Target, the lysozyme inhibitor LprI-like N-terminal domain-containing protein of Agrobacterium bohemicum: MMILALVCPAGAANAQGVCGDAANQRAINECYGTLYKQADSQLQATYDSLRKKLTPEAATRLRDAQRAWVAYKENWCALQSSTVENGSMYPSVLAQCLTQLTNEQLERLTYQNTCVEDVDCWPKR

Starting binder, a nanobody (VHH): EVQLQASGGGLVQAGGSLRLSCAASGRRAGRITRAWFRQAPGKEREFVTAIYVNTGVASYTDSVKGRFTISRDNAKNTVYLEMNSLKPEDTAVYYCATPRRPNPNLVPSVSQIAYWGQGTQVTVSS

Here is the predicted structure of the unmutated complex.
Amino acid sequence: MMILALVCPAGAANAQGVCGDAANQRAINECYGTLYKQADSQLQATYDSLRKKLTPEAATRLRDAQRAWVAYKENWCALQSSTVENGSMYPSVLAQCLTQLTNEQLERLTYQNTCVEDVDCWPKR
Amino acid sequence: EVQLQASGGGLVQAGGSLRLSCAASGRRAGRITRAWFRQAPGKEREFVTAIYVNTGVASYTDSVKGRFTISRDNAKNTVYLEMNSLKPEDTAVYYCATPRRPNPNLVPSVSQIAYWGQGTQVTVSS
Repeated sequence: MMILALVCPAGAANAQGVCGDAANQRAINECYGTLYKQADSQLQATYDSLRKKLTPEAATRLRDAQRAWVAYKENWCALQSSTVENGSMYPSVLAQCLTQLTNEQLERLTYQNTCVEDVDCWPKR
Repeated sequence: EVQLQASGGGLVQAGGSLRLSCAASGRRAGRITRAWFRQAPGKEREFVTAIYVNTGVASYTDSVKGRFTISRDNAKNTVYLEMNSLKPEDTAVYYCATPRRPNPNLVPSVSQIAYWGQGTQVTVSS
């Protein structure tokens, strides 16, 4: 599996962004947009894999929960980015919000996708 | 709840290579973002590299770009740090670490680390 070279420079500074060393705001927006696309793609893959493992009832509940979560994510990030909505920073602020929420959901689904013999595991076929 | 086991350090000549390993065990080990930090004598721990295990996205401090590569083996819950073209300045104790609440938009800092492994010594002679 080839991992695309995402040029996200790193520094040992407080709260430094992974895209902070990009040359200009357009490059910052593209870098954070790419992070979001990668997180979203992995969430879809994990969701698809998990649904196949779950009992039909649990898979239906997951589908409904995921639809509600998508609506929540979109509305929340629209609110969080609203102060810069008409500025050049808007795409990066939006993408960062979307990425953070998506990574949190991905961690939840990844746990369940690899969960075995634990009281917290969702019902599986 | 997570234990991190780092290994693979050693003594190597400048220009040489080493591979470090960081195996995670314990509940939720397979969902943990992993980072490498290092501490040279008389200096503070500094960020070297991290991989966000769920996305595969990696980041590196500038001084190691092009020489170090982080990777993961999902089946073993292990990350590797391939260190090539080693310099005396890379001499340090290397620590595997995992943040308490990883934020994929930010470079991990020492204050965000929840779990540290024991260090493994890397010594690069000139």

The site combines helical surface with loops near both ends of the target chain. The binder's CDR1 reaches target Glu107, Tyr111 and Asp118, while CDR2 lies against target Leu35, Ala39 and Leu106. CDR3 meets helical residues such as target Tyr32 and Thr99, and pairs its backbone with the loop at target Gln16 and Val18. Numbering is sequential along each chain, without an antibody scheme.

All structures and binding effects here are computed, and none has been checked by experiment. Each design is made from, and compared with, the best one so far, the incumbent. Mutations always refer to the binder.

## Design 1

Thr55Tyr/Gly56Ala/Leu106Asp ranks far worse than the starting binder. In CDR2, Thr55 rests against target Ala39 and Gly56 has no consistent partner; in CDR3, Leu106 covers target Ala15. The mutant cannot be placed reliably. Added CDR2 bulk or a charge beside Ala15 could be responsible, but the effects are not separated.

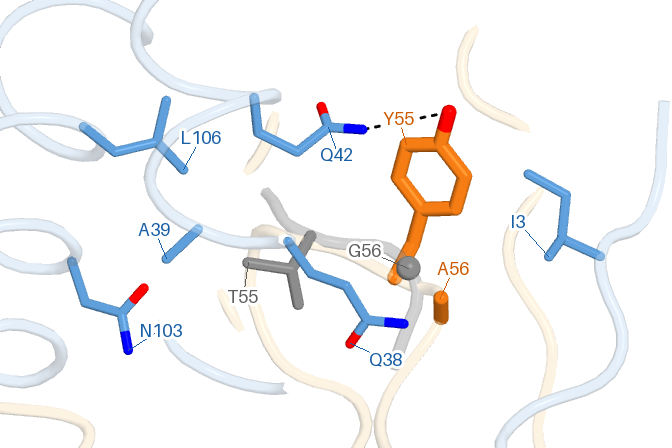
Thr55Tyr/Gly56Ala near target Gln38, Ala39 and Gln42, with old side chains gray, new ones orange and target residues blue. Dashes in these pictures mark polar contacts in a single prediction; the text counts only contacts that most of the models share.

## Design 2

With Leu106Asn, predicted binding is much weaker. A polar amide replaces the CDR3 leucine against target Ala15, and no dependable complex emerges. Since aspartate here also belongs to a poorer design, this spot probably needs a nonpolar side chain.

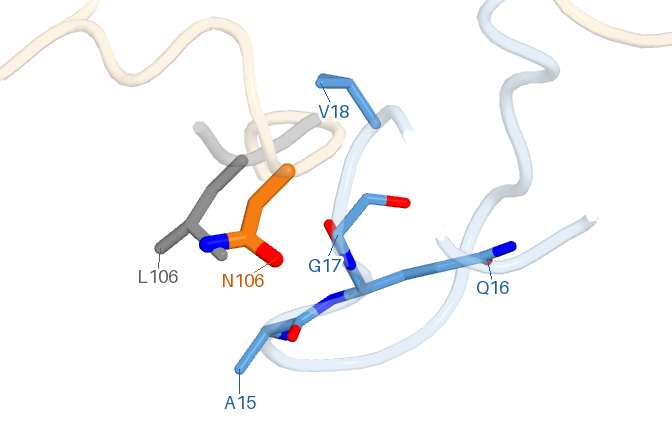
Leu106Asn laid onto the incumbent's pose, beside target Ala15 to Val18.

## Design 3

Asn54Leu/Thr55Ile/Arg101Asn ranks better and becomes the incumbent. Leu54 keeps the contact with target Leu106 and adds Glu107 and Thr110. Ile55 stays against target Ala39 and gains a backbone hydrogen bond to Gln38. CDR3 position 101 has no steady partner before or after. Binder Arg28 trades target Tyr111 for a salt bridge with Glu107. A closer CDR2 fit is plausible, though no single mutation can take the credit.

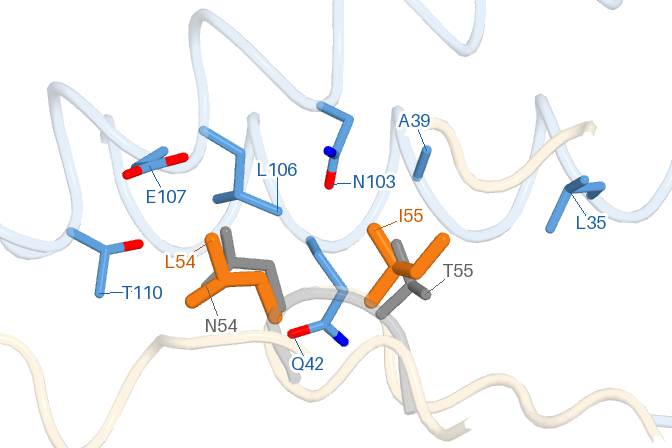
Asn54Leu/Thr55Ile among target Leu35, Ala39, Leu106, Glu107 and Thr110.

## Design 4

Val107Leu is predicted to boost binding and is carried forward. Both residues touch target Gln16 and Val18 and pair with the Gln16 backbone. The partners are unchanged, so the longer CDR3 side chain may simply fill the space along this loop better.

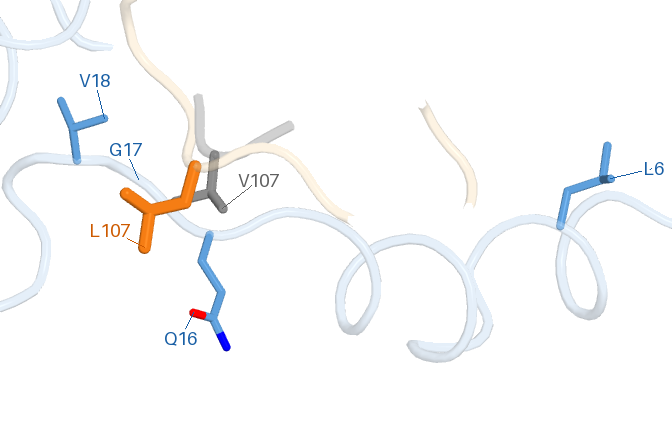
Val107Leu beside target Gln16, Gly17 and Val18.

## Design 5

Gln112Ser leaves predicted binding about the same, and the incumbent stays. Neither side chain at this CDR3 position makes lasting contact with the target, which fits the indifference to its length.

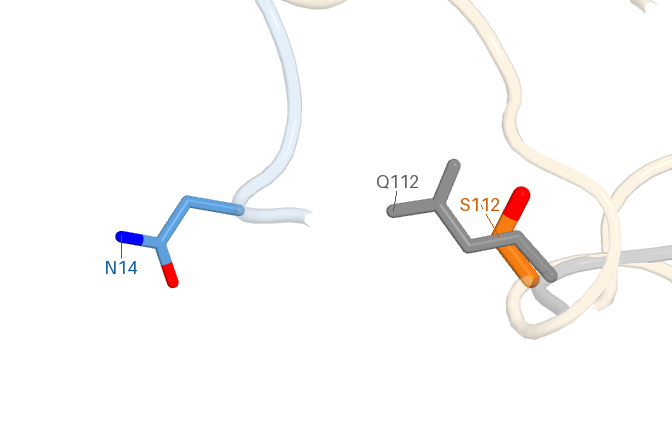
Gln112Ser with target Asn14.

## Design 6

Leu54Tyr is computed to be unfavorable. Tyrosine meets the same target residues as leucine, Leu106, Glu107 and Thr110, but binder Arg31 loses its contact with Thr110. The ring may crowd this stretch of helix, where CDR1 and CDR2 come together.

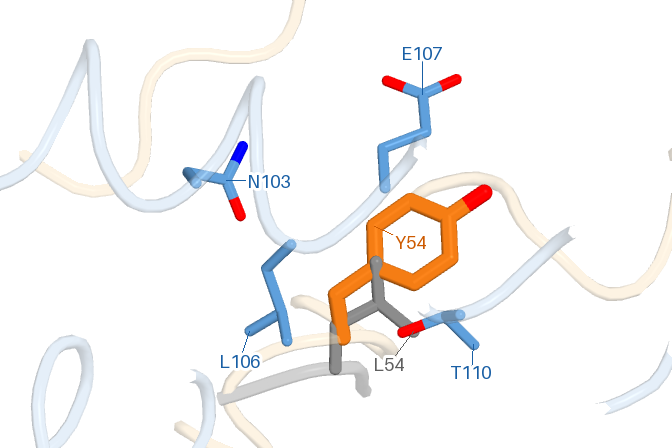
Leu54Tyr against target Leu106, Glu107 and Thr110.

## Design 7

Leu54Asn, which restores the starting residue, gives a better predicted binder and a new incumbent. Asn54 touches target Leu106 and Thr110 but not Glu107, and binder Arg28 takes over target Tyr111 from binder Arg31. Asparagine outranks leucine, which outranks tyrosine, suggesting that a compact polar residue suits this partly polar surface. The gain in design 3 therefore probably comes from Thr55Ile, Arg101Asn or both.

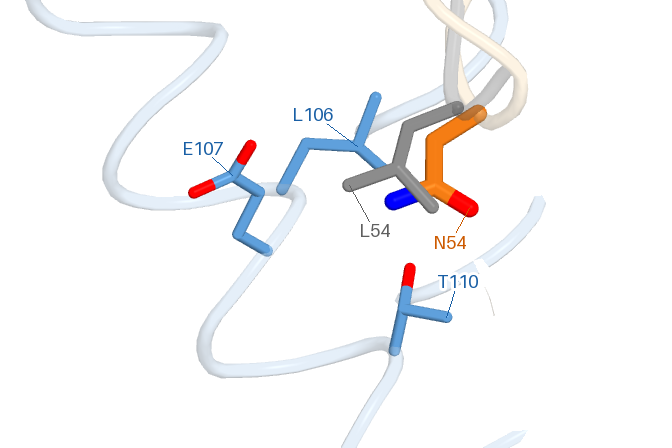
Leu54Asn beside target Leu106, Glu107 and Thr110.

## Design 8

Asn103His ranks far worse. Histidine keeps this CDR3 position's contact with target Gln100 and adds a hydrogen bond to it. However, binder Asn105 loses its backbone hydrogen bond to target Tyr32 and its contact with Thr99. The ring seems to gain a local bond at the cost of the loop's wider fit.

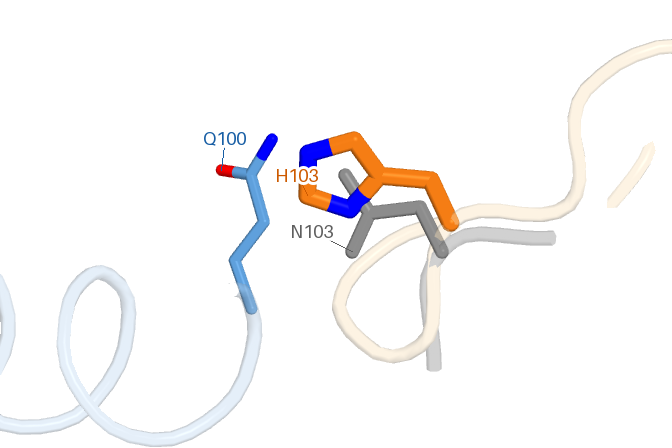
Asn103His next to target Gln100.

## Design 9

Pro104Val is predicted to diminish binding sharply. The CDR3 proline sits against target Thr99 and Asn103, whereas the valine mutant has no trustworthy placement. Valine is similarly sized and nonpolar, so what is missing may be the ring's shape and its restraint on the backbone.

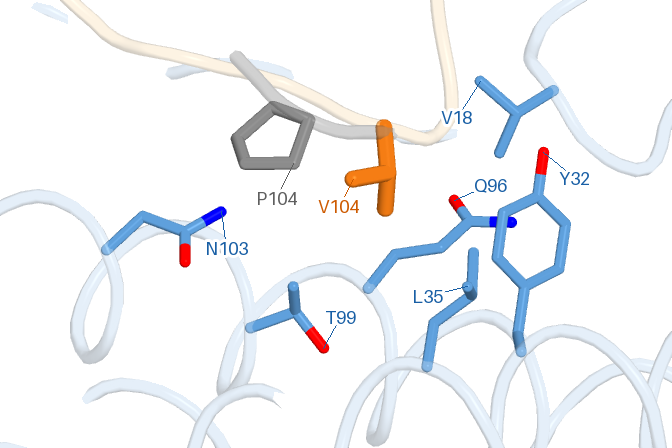
Pro104Val among target Tyr32, Leu35, Thr99 and Asn103.

## Design 10

Thr33Arg/Ser59Asn/Leu107Val is a much poorer predicted binder. In the incumbent, CDR1 Thr33 only grazes target Glu107, CDR2 Ser59 just brushes Val18, and Leu107 lies along Gln16 and Val18. The mutant's position is uncertain. Valine at 107 undoes an earlier gain but is compatible with a defined complex in earlier designs, so the other mutations probably contribute.

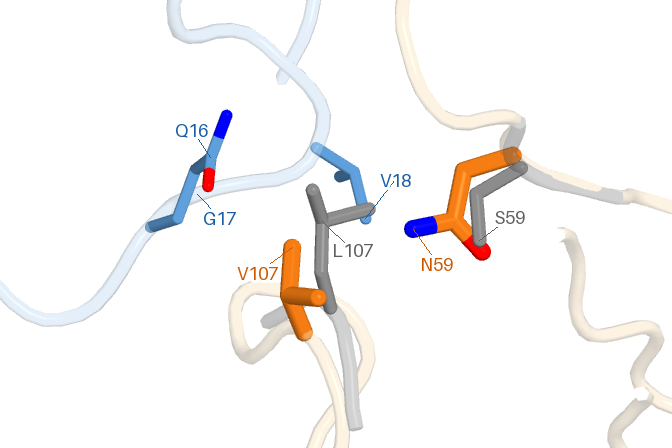
Leu107Val/Ser59Asn laid onto the incumbent's pose, near target Gln16 to Val18.

## Design 11

For Arg27Asn/Arg31Lys/Asn105Glu, predicted binding is far weaker. Position 27 gives up salt bridges with target Asp118 and Asp120 for contact with Tyr111, and position 31 leaves target Thr110 to form a salt bridge with Glu107. Asn105 hydrogen-bonds with target Val18, Tyr32 and Gln96, largely through backbone atoms, and touches Thr99; of these, Glu105 keeps only Tyr32.

The binder shifts, bringing its Ile32 onto the target helix and breaking the bond from its Ile55 to target Gln38. Lost anchoring in CDR1, CDR3 or both could explain the drop.

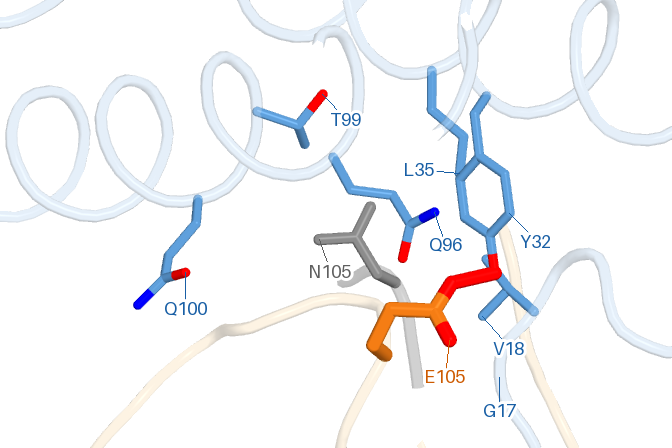
Asn105Glu among target Val18, Tyr32, Gln96 and Thr99.

## Design 12

Thr33Leu/Asn54Leu/Leu107Val is computed to be strongly unfavorable. The binder adopts a different orientation. Position 33 loses its faint contact with target Glu107, and position 54 moves from target Leu106 and Thr110 to Glu107, Thr110 and Tyr111. Val107 comes away from target Gln16 and Val18, losing the backbone pairing. Leu54 and Val107 coexist in design 3 with that pairing intact, which casts suspicion on Thr33Leu, at least in this combination.

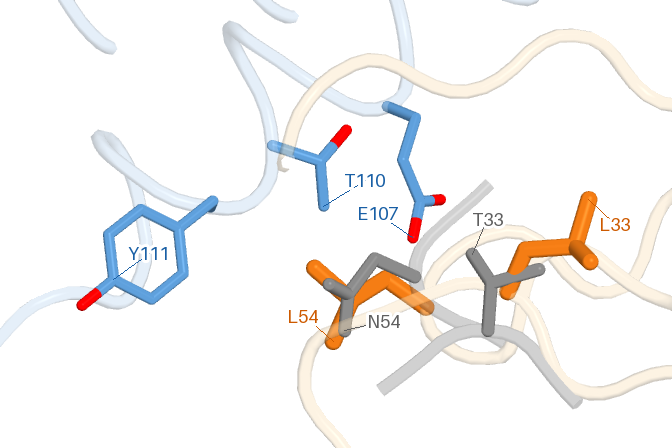
Asn54Leu/Thr33Leu near target Glu107, Thr110 and Tyr111, with the old binder laid onto the new pose.

## Design 13

Ile55Lys ranks much worse. Isoleucine nestles against target Gln38, Ala39 and Asn103, with a backbone hydrogen bond to Gln38. Lysine yields no reliable complex. A long, charged side chain probably fits badly in a space that accepts the shorter, branched threonine and isoleucine.

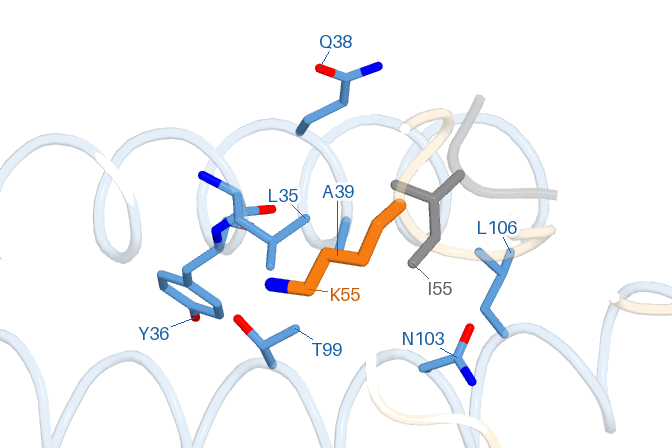
Ile55Lys laid onto the incumbent's pose, among target Gln38, Ala39 and Asn103.

## Design 14

Predicted binding weakens greatly with Gly56Tyr. The incumbent's glycine makes a backbone hydrogen bond to target Gln38, while the mutant has no well-defined placement. This CDR2 turn may need glycine's flexibility or its lack of a side chain, an idea consistent with alanine's presence in design 1.

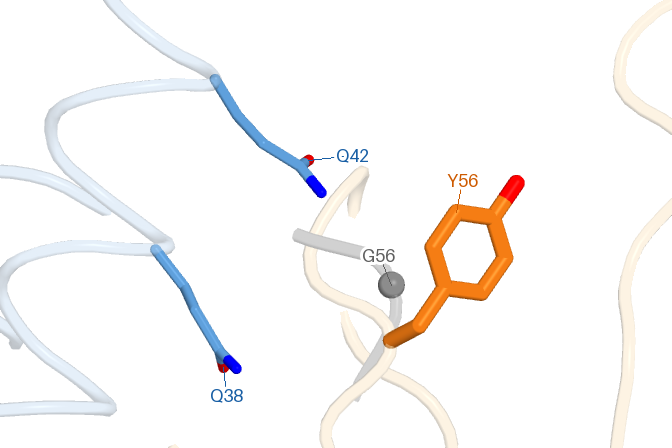
Gly56Tyr near target Gln38 and Gln42.

## Design 15

Pro104Glu makes a far poorer predicted binder. As with valine, no dependable complex replaces the one in which proline meets target Thr99 and Asn103. Similar results from nonpolar and charged substitutes point to the loss of proline itself.

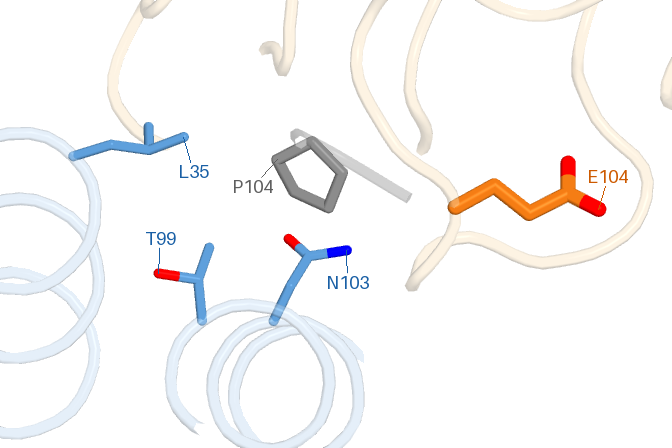
Pro104Glu laid onto the incumbent's pose, near target Leu35, Thr99 and Asn103.

## Design 16

Arg28Met is predicted to diminish binding substantially. The CDR1 arginine lies against target Tyr111 and forms a salt bridge with Asp120; methionine holds neither. The binder shifts, and although its Arg27 picks up target Tyr111 and its Arg31 pairs with Glu107, its Arg31 and Asn54 leave Thr110 and its Ile55 loses the bond to Gln38. Arg28 appears to help set the orientation of the whole nanobody.

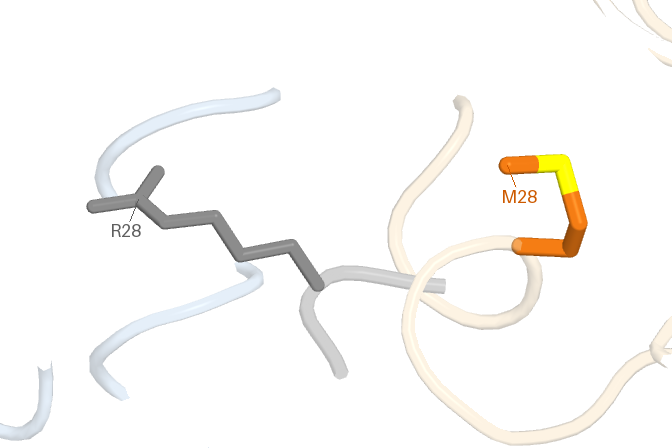
Arg28Met with the old binder laid onto the new pose and no target residue close enough to draw.

## Design 17

Thr33Gly/Pro104Asp/Leu107Arg ranks far worse. It replaces the residues that skim target Glu107, rest on Thr99 and Asn103, and line Gln16 and Val18, respectively, and the mutant cannot be positioned with confidence. Losing proline might suffice, given the other substitutions there, but the individual effects are unresolved.

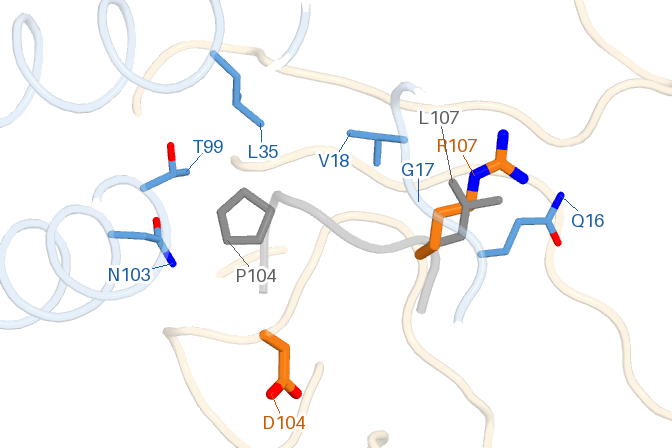
Pro104Asp/Leu107Arg laid onto the incumbent's pose, near target Gln16, Val18, Thr99 and Asn103.

## The final binder

The best overall is design 7, which carries Thr55Ile/Arg101Asn/Val107Leu and ranks far better than the start, with a confidently predicted interface.

Final sequence: EVQLQASGGGLVQAGGSLRLSCAASGRRAGRITRAWFRQAPGKEREFVTAIYVNIGVASYTDSVKGRFTISRDNAKNTVYLEMNSLKPEDTAVYYCATPRNPNPNLLPSVSQIAYWGQGTQVTVSS

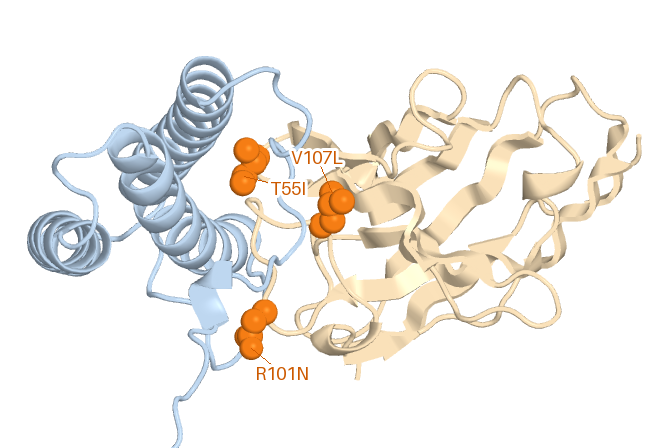
The final complex, with the target pale blue, the binder pale orange and side chains that differ from the start as orange spheres.

## What the target wants

In CDR3, the predictions favor keeping Asn103, Pro104 and Asn105 against the helical surface around target Tyr32, Gln96, Thr99 and Gln100. Nonpolar residues follow: Leu106 over target Ala15, and leucine in preference to valine at 107, along target Gln16 and Val18. Backbone pairing with this target loop runs through binder positions 105 and 107.

In CDR2, they favor compact, polar Asn54 by target Leu106 and Thr110, branched Ile55 by Ala39, and Gly56 by Gln38, although the benefit of Ile55 is never separated from Arg101Asn. In CDR1, they favor arginines facing target Asp118 and Asp120, with the clearest evidence for Arg28, which also touches target Tyr111.

The predictions argue against aromatic bulk at binder positions 54 and 56, lysine at 55, histidine at 103, a polar residue at 106, and replacing Pro104 or Arg28. Thr33 and Asn105 change only alongside other residues, always in poorer designs, so keeping them is the cautious choice. An extra contact or hydrogen bond is no guarantee of stronger predicted binding, especially when it unsettles neighboring contacts.